# Mutating a nanobody against the toxin RelE

The target was the addiction module toxin RelE from Vibrionaceae: MIKIEFNLEQEHIRWFAEMHQLNSDILRRHILPKIRSGSYSIDIDYCEKTNSGIILSNLGHRVGSLTVFDTQSIK

The starting nanobody was: EVQLVESGGGVVQPGGSLRLSCAASGFTIGERNMYWYRQAAGIERELIASISSGGSTYYVDSVKGRFTISRDNSENTMYLQMNSLRAEDTGLYYCARARLNFPRGSRVTIEDMHYWGQGTLVTVSS

Structure prediction before any mutation:
Amino acid sequence: MIKIEFNLEQEHIRWFAEMHQLNSDILRRHILPKIRSGSYSIDIDYCEKTNSGIILSNLGHRVGSLTVFDTQSIK
Amino acid sequence: EVQLVESGGGVVQPGGSLRLSCAASGFTIGERNMYWYRQAAGIERELIASISSGGSTYYVDSVKGRFTISRDNSENTMYLQMNSLRAEDTGLYYCARARLNFPRGSRVTIEDMHYWGQGTLVTVSS
Repeated sequence: MIKIEFNLEQEHIRWFAEMHQLNSDILRRHILPKIRSGSYSIDIDYCEKTNSGIILSNLGHRVGSLTVFDTQSIK
Repeated sequence: EVQLVESGGGVVQPGGSLRLSCAASGFTIGERNMYWYRQAAGIERELIASISSGGSTYYVDSVKGRFTISRDNSENTMYLQMNSLRAEDTGLYYCARARLNFPRGSRVTIEDMHYWGQGTLVTVSS
């Protein structure tokens, strides 16, 4: 199980989720329901060196971040 | 400005080897997921291999065991070592990069690729 902490800066919320795979579709599924209704899509720019990512709006603005724990489960 | 330039293509007999190079400029190649695609005549470009920023590699079944993707960060260059070449490997080979880095379990499509090289031709014939 891969454990991820999400942070949405405009909404001021943080939460954890667990997943079997680390991929952009699964990450988006955890993020989109918590985004304010004016945003229909997001992008994630991920860094393997830090095991973290920046959550971007469809306009390319940073709206949050995520951090991946227990990265040794990622293959 | 991001640029990718492939080289190393040529004519080779079946069973032969070639090493392709993809020289990158405008970014640090070791910080990005990088991809090799190929295009046979009359067919859409297909992903054949990738290397993540962390060094994890992926190969499609048709090339697994014969092709090896690698990179040299000091030369800002990615490589594709192609061994045991077959007639069906004939085609135009492209290196590519997406705008964003995807986590290494992510499905990646050709539409995610924003930067392409010009291609280098590989011909496998007797």

The site on RelE took in the loop Gln21 to Asn23, the helical residues Ser24, Asp25 and Arg28, the strand Asp43 to Tyr46, and nearby residues including Glu48, Asn51 and Val68. Numbering is sequential along each chain and follows no antibody scheme.

All structures and binding effects described here were computed, not measured. Each variant was made from and compared with the baseline, the best design up to that point. The first baseline was the starting nanobody, which could not be placed reliably on RelE.

## S52T

S52T, in CDR2, left the score essentially unchanged. Threonine kept the hydroxyl and added a methyl group, but neither design had a dependable pose from which to read contacts. Ser52 stayed.

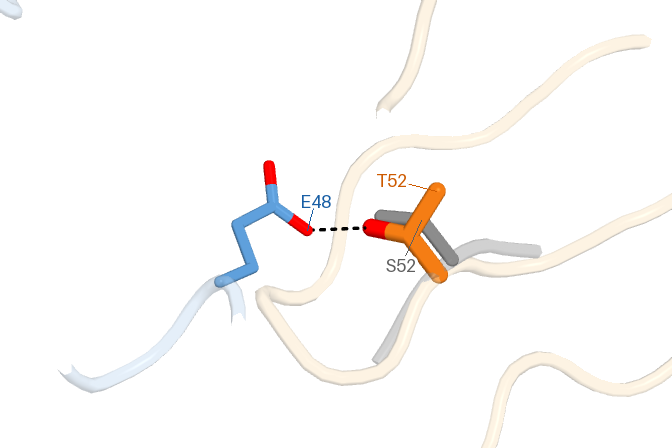
S52T is shown beside RelE's Glu48, with the old side chain gray, the new one orange and the target blue. These views use one predicted model apiece and draw its polar contacts as dashes; the text counts only contacts that most of the models share.

## S106T

With S106T in CDR3, the predicted effect was strongly positive. The nanobody now took a defined pose, with Thr106 resting against RelE's Leu22, Asn23 and Ser24. The added methyl may have filled a small space there, while branching near the backbone may have steadied the loop. This variant became the baseline.

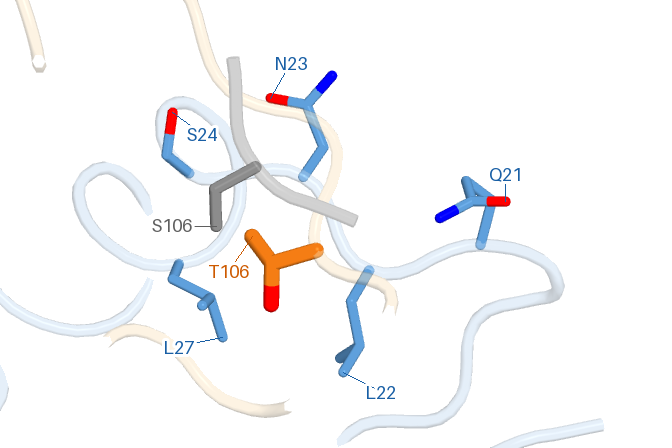
S106T is shown with RelE's Gln21, Leu22, Asn23, Ser24 and Leu27.

## N33P

The CDR1 variant N33P was far inferior by the score. Asn33 had only grazed the target's Glu48, yet with proline the pose became uncertain. So slight a contact hardly explained the loss, which suggested that asparagine helped shape the nanobody's own binding surface. The mutation was dropped.

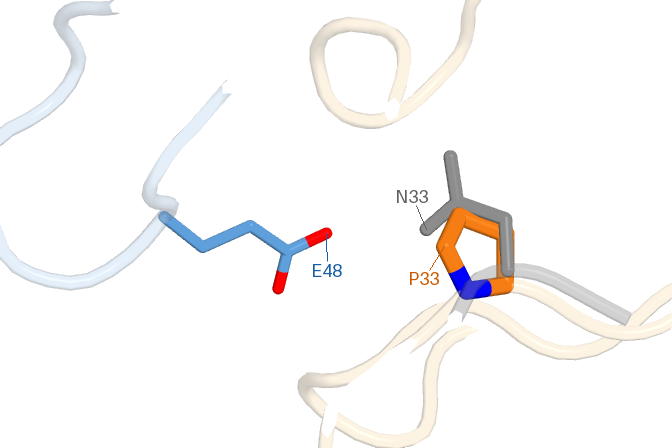
N33P appears next to the target's Glu48.

## P103W

P103W, in CDR3, had a large negative predicted effect. Pro103 had nestled against RelE's Leu22, Tyr46 and Val68, and no reliable pose survived its replacement. This hydrophobic patch probably suited a compact, rigid ring and lacked room for an indole. Pro103 was retained.

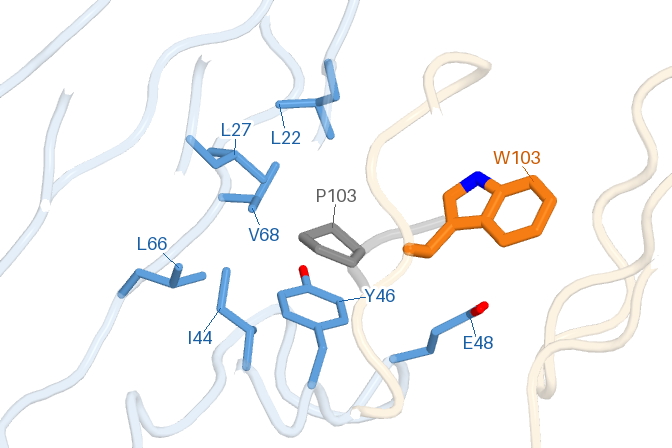
P103W is laid onto the earlier pose, among target residues including Leu22, Tyr46 and Val68.

## N101Q

The predicted effect of N101Q in CDR3 was neutral. Both residues formed backbone-to-backbone hydrogen bonds with RelE's Ile44 and Tyr46 and leaned on Tyr46, so the pairing apparently tolerated a longer amide side chain. The target's Glu48 lost hydrogen bonds with the binder's Ser52 and Gly54 but gained one with the backbone of Arg104. The baseline stood.

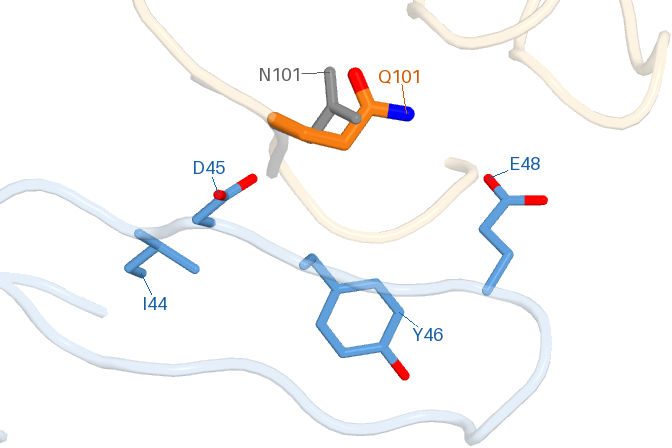
N101Q is shown with RelE's Ile44, Asp45, Tyr46 and Glu48.

## R99L and R107H

Together, the CDR3 mutations R99L and R107H were far inferior by the score. Arg99 had formed a salt bridge with RelE's Asp43, which leucine scarcely reached. His107 preserved the backbone hydrogen bonds to the target's Leu22 and Ser24 and added packing and a hydrogen bond with Gln21. Elsewhere, the binder's Ser53 and Gly105 lost hydrogen bonds to Glu48 and Gln21, respectively. The missing salt bridge was a plausible cause, but neither mutation was tested alone. Both were discarded.

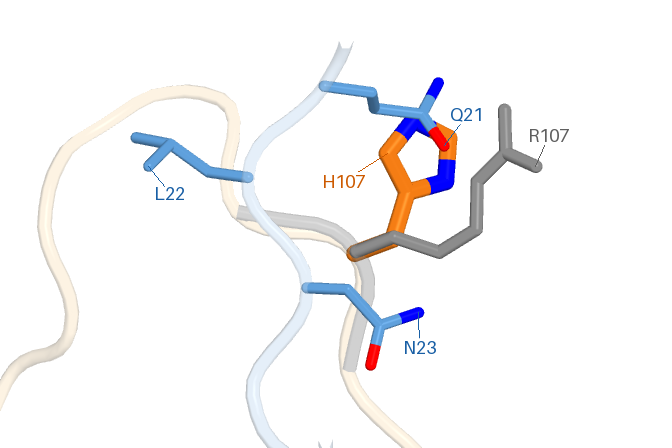
R107H is shown beside RelE's Gln21, Leu22 and Asn23.

## R104Q and G105R

The variant pairing R104Q with G105R in CDR3 was superior by the score. Gln104 still lay against RelE's Glu48 but lacked the hydrogen bond that arginine had made to Asn51. Position 105 traded glycine's backbone hydrogen bond to the target's Gln21 for a salt bridge with Asp70. Moving the positive charge along by one residue may have given it a better partner, although the two contributions could not be separated. Both mutations joined the baseline.

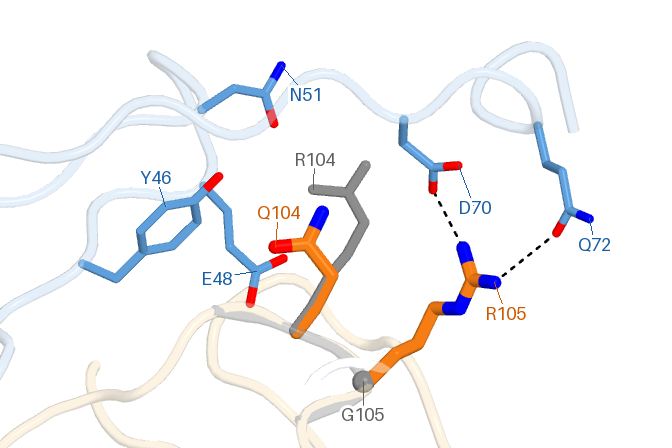
R104Q and G105R appear with RelE's Tyr46, Glu48, Asn51, Asp70 and Gln72.

## Q104Y

For Q104Y, the predicted effect was strongly negative. Tyrosine lay against the target's Glu48 just as glutamine had, so the contacts did not explain the result. A bulky ring may have suited this polar spot less well than a flexible chain. Gln104 stayed.

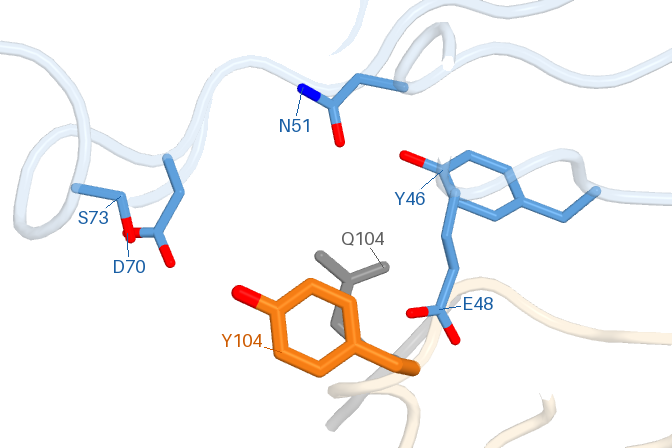
Q104Y is shown with RelE's Tyr46, Glu48, Asn51, Asp70 and Ser73.

## G54Y and Q104R

Combining G54Y in CDR2 with Q104R in CDR3 gave a variant far inferior by the score. Gly54's backbone hydrogen bond to RelE's Glu48 gave way to tyrosine packing, while Arg104 added a salt bridge and a backbone hydrogen bond to that same glutamate. The pose shifted, and the binder lost Ser52's hydrogen bond to Glu48 and Leu100's contact with Ile44. Because earlier baselines had carried Arg104, crowding by Tyr54 was a reasonable suspect, though arginine at 104 now had a different neighbor. Neither mutation was kept.

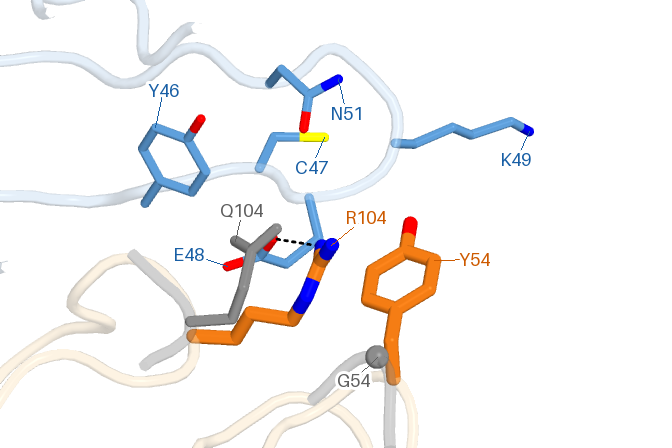
G54Y and Q104R appear with RelE's Tyr46, Cys47, Glu48, Lys49 and Asn51.

## I110P

I110P, in CDR3, had a positive predicted effect. Neither residue made a lasting contact with RelE, and the binder's Arg32 lost a salt bridge to the target's Asp45, so contacts did not account for the gain. Proline may have restrained the loop in a shape that fitted the site. The mutation was carried forward.

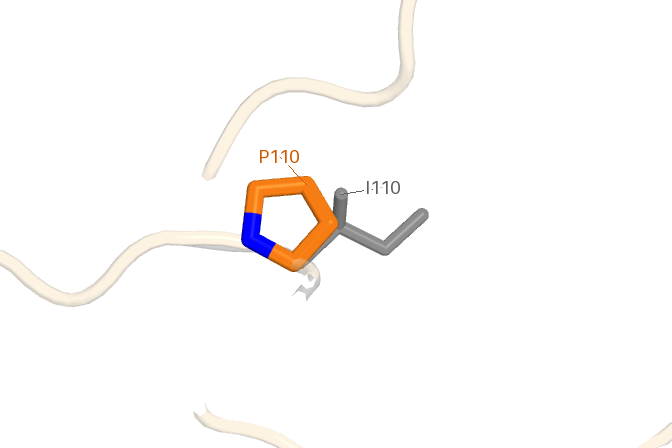
I110P is shown with no target residue close enough to draw.

## N33D

By the score, N33D in CDR1 was far inferior. The light touch of Asn33 on RelE's Glu48 gave way to a complex with no dependable pose. Aspartate is nearly the same size as asparagine, so repulsion from Glu48 or loss of the amide's hydrogen-bond donor seemed likelier than crowding. The baseline was unchanged.

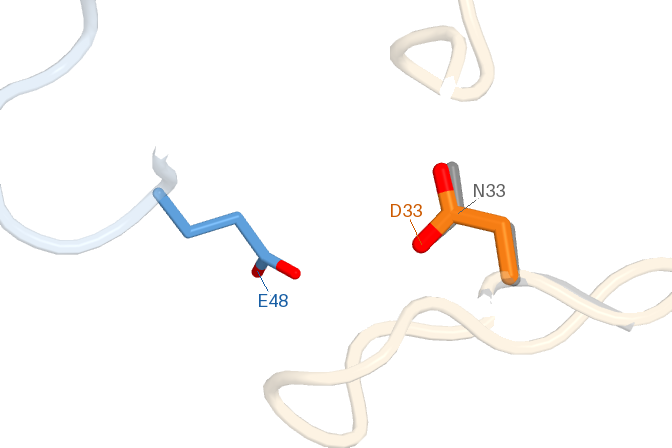
N33D is laid onto the earlier pose beside RelE's Glu48.

## N33H

N33H had a strongly negative predicted effect and was dropped. Histidine made fuller contact with RelE's Glu48 than asparagine had, but CDR3 contacts changed. The binder's Phe102 left Ile44, Pro103 exchanged Leu22 for Leu27, and Arg105 lost a backbone hydrogen bond it had by then formed with Gln21. The binder's Asp112 also came near the like-charged Asp25 of RelE. With three dissimilar replacements all faring poorly, Asn33 appeared to support the arrangement of the loops.

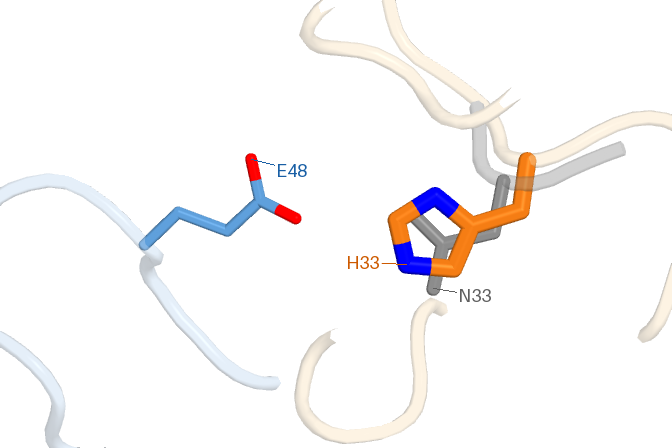
N33H appears next to the target's Glu48.

## N101D

The CDR3 variant N101D was far inferior by the score. Asn101 had paired backbone to backbone with RelE's Tyr46, whereas the aspartate variant could not be placed reliably. Since glutamine had been tolerated earlier, charge was the likely problem on a stretch of target bearing Asp43, Asp45 and Glu48. Asn101 remained.

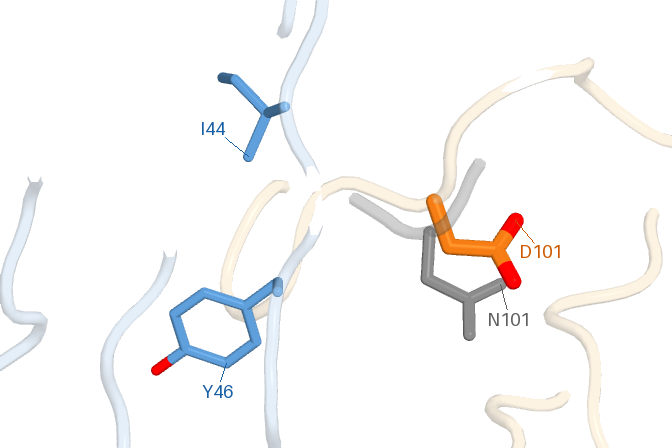
N101D is laid onto the earlier pose with RelE's Ile44 and Tyr46.

## F102T

The predicted effect of F102T in CDR3 was large and negative. Phe102 had spanned the target's helical Ser24 and strand residue Ile44, and without it the pose was uncertain. Threonine was probably too small and polar to fill that space. Phenylalanine was kept.

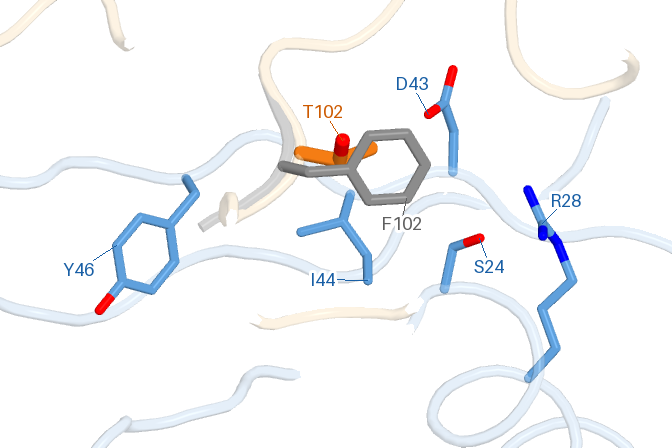
F102T is laid onto the earlier pose among RelE's Ser24, Arg28, Asp43, Ile44 and Tyr46.

## R105G and T106S

Restoring two starting residues through R105G and T106S made the design far inferior by the score. Gly105 lacked arginine's backbone hydrogen bond to RelE's Gln21 and only brushed Leu22 and Ile74. Ser106 retained the target's Leu22 but lost Asn23 and Ser24, and the binder's Pro103 lost Val68. The reduced packing agreed with the earlier S106T result, although R105G may also have contributed. The baseline stood.

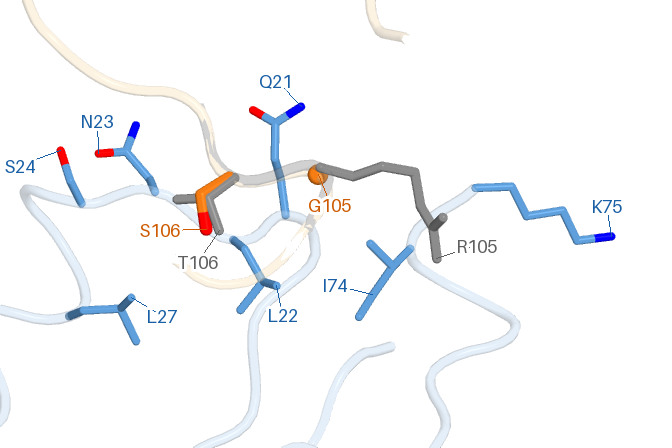
R105G and T106S appear with target residues including Gln21, Leu22, Asn23, Ser24 and Ile74.

## T106I

T106I had a strongly negative predicted effect and was discarded. Threonine's fit against RelE's Leu22, Asn23 and Ser24 gave way to an unresolved pose. Isoleucine keeps the branch but is larger and has no hydroxyl, while serine keeps the hydroxyl without the branch. The position therefore seemed to favor a side chain that was small, branched and polar.

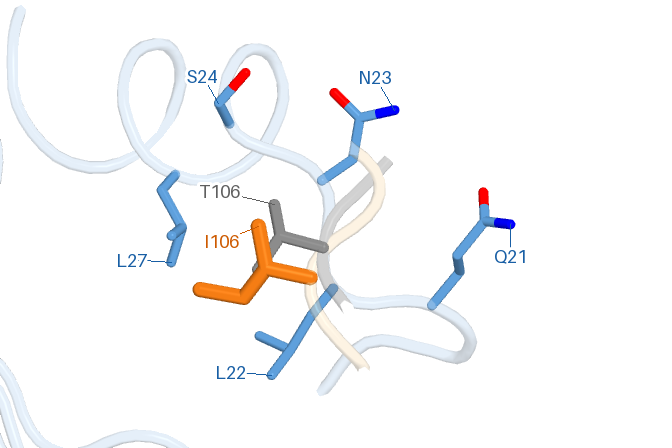
T106I is shown with RelE's Gln21, Leu22, Asn23, Ser24 and Leu27.

## The resulting design

The best design carried R104Q, G105R, S106T and I110P: EVQLVESGGGVVQPGGSLRLSCAASGFTIGERNMYWYRQAAGIERELIASISSGGSTYYVDSVKGRFTISRDNSENTMYLQMNSLRAEDTGLYYCARARLNFPQRTRVTPEDMHYWGQGTLVTVSS

It was far superior to the start by the score, and its interface was predicted with confidence.

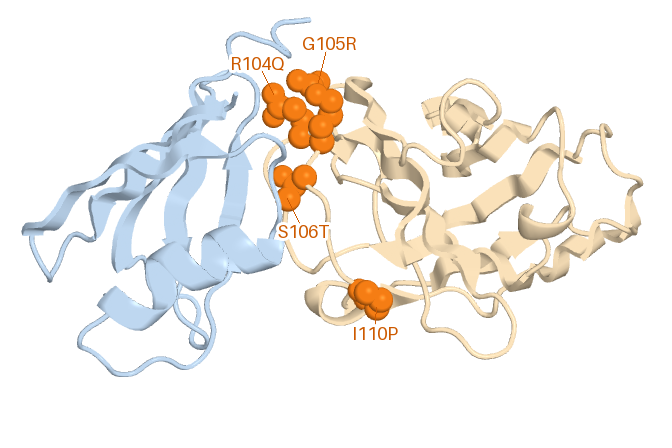
The whole final complex is shown with RelE pale blue, the nanobody pale orange and the side chains that differ from the start as orange spheres.

## What RelE wants from a binder

The predictions favored a CDR3 held by backbone hydrogen bonds at two places, from Asn101 to RelE's Tyr46 and from Arg107 to its Leu22 and Ser24. Between these anchors, they favored an aromatic Phe102, a compact Pro103 on the hydrophobic patch, and Thr106, the clearest single gain. The binder's Leu100 added packing along the target strand.

Around this core, the favored design paired its Arg99 with RelE's Asp43 and its Asp112 with Arg28, while the small CDR2 residues Ser52, Ser53 and Gly54 hydrogen-bonded to the target's Glu48. Gln104 and Arg105 were favored as a pair, although the salt bridge to RelE's Asp70 was absent from the final model. Asn33 and Pro110 were preferred despite little or no target contact.

The predictions argued against replacing the binder's Asn33, putting negative charge at 101, shrinking Phe102, placing large rings at 103 or 104, or enlarging Thr106. Removing Arg99 and enlarging Gly54 also looked unfavorable, but each was tested only alongside another mutation.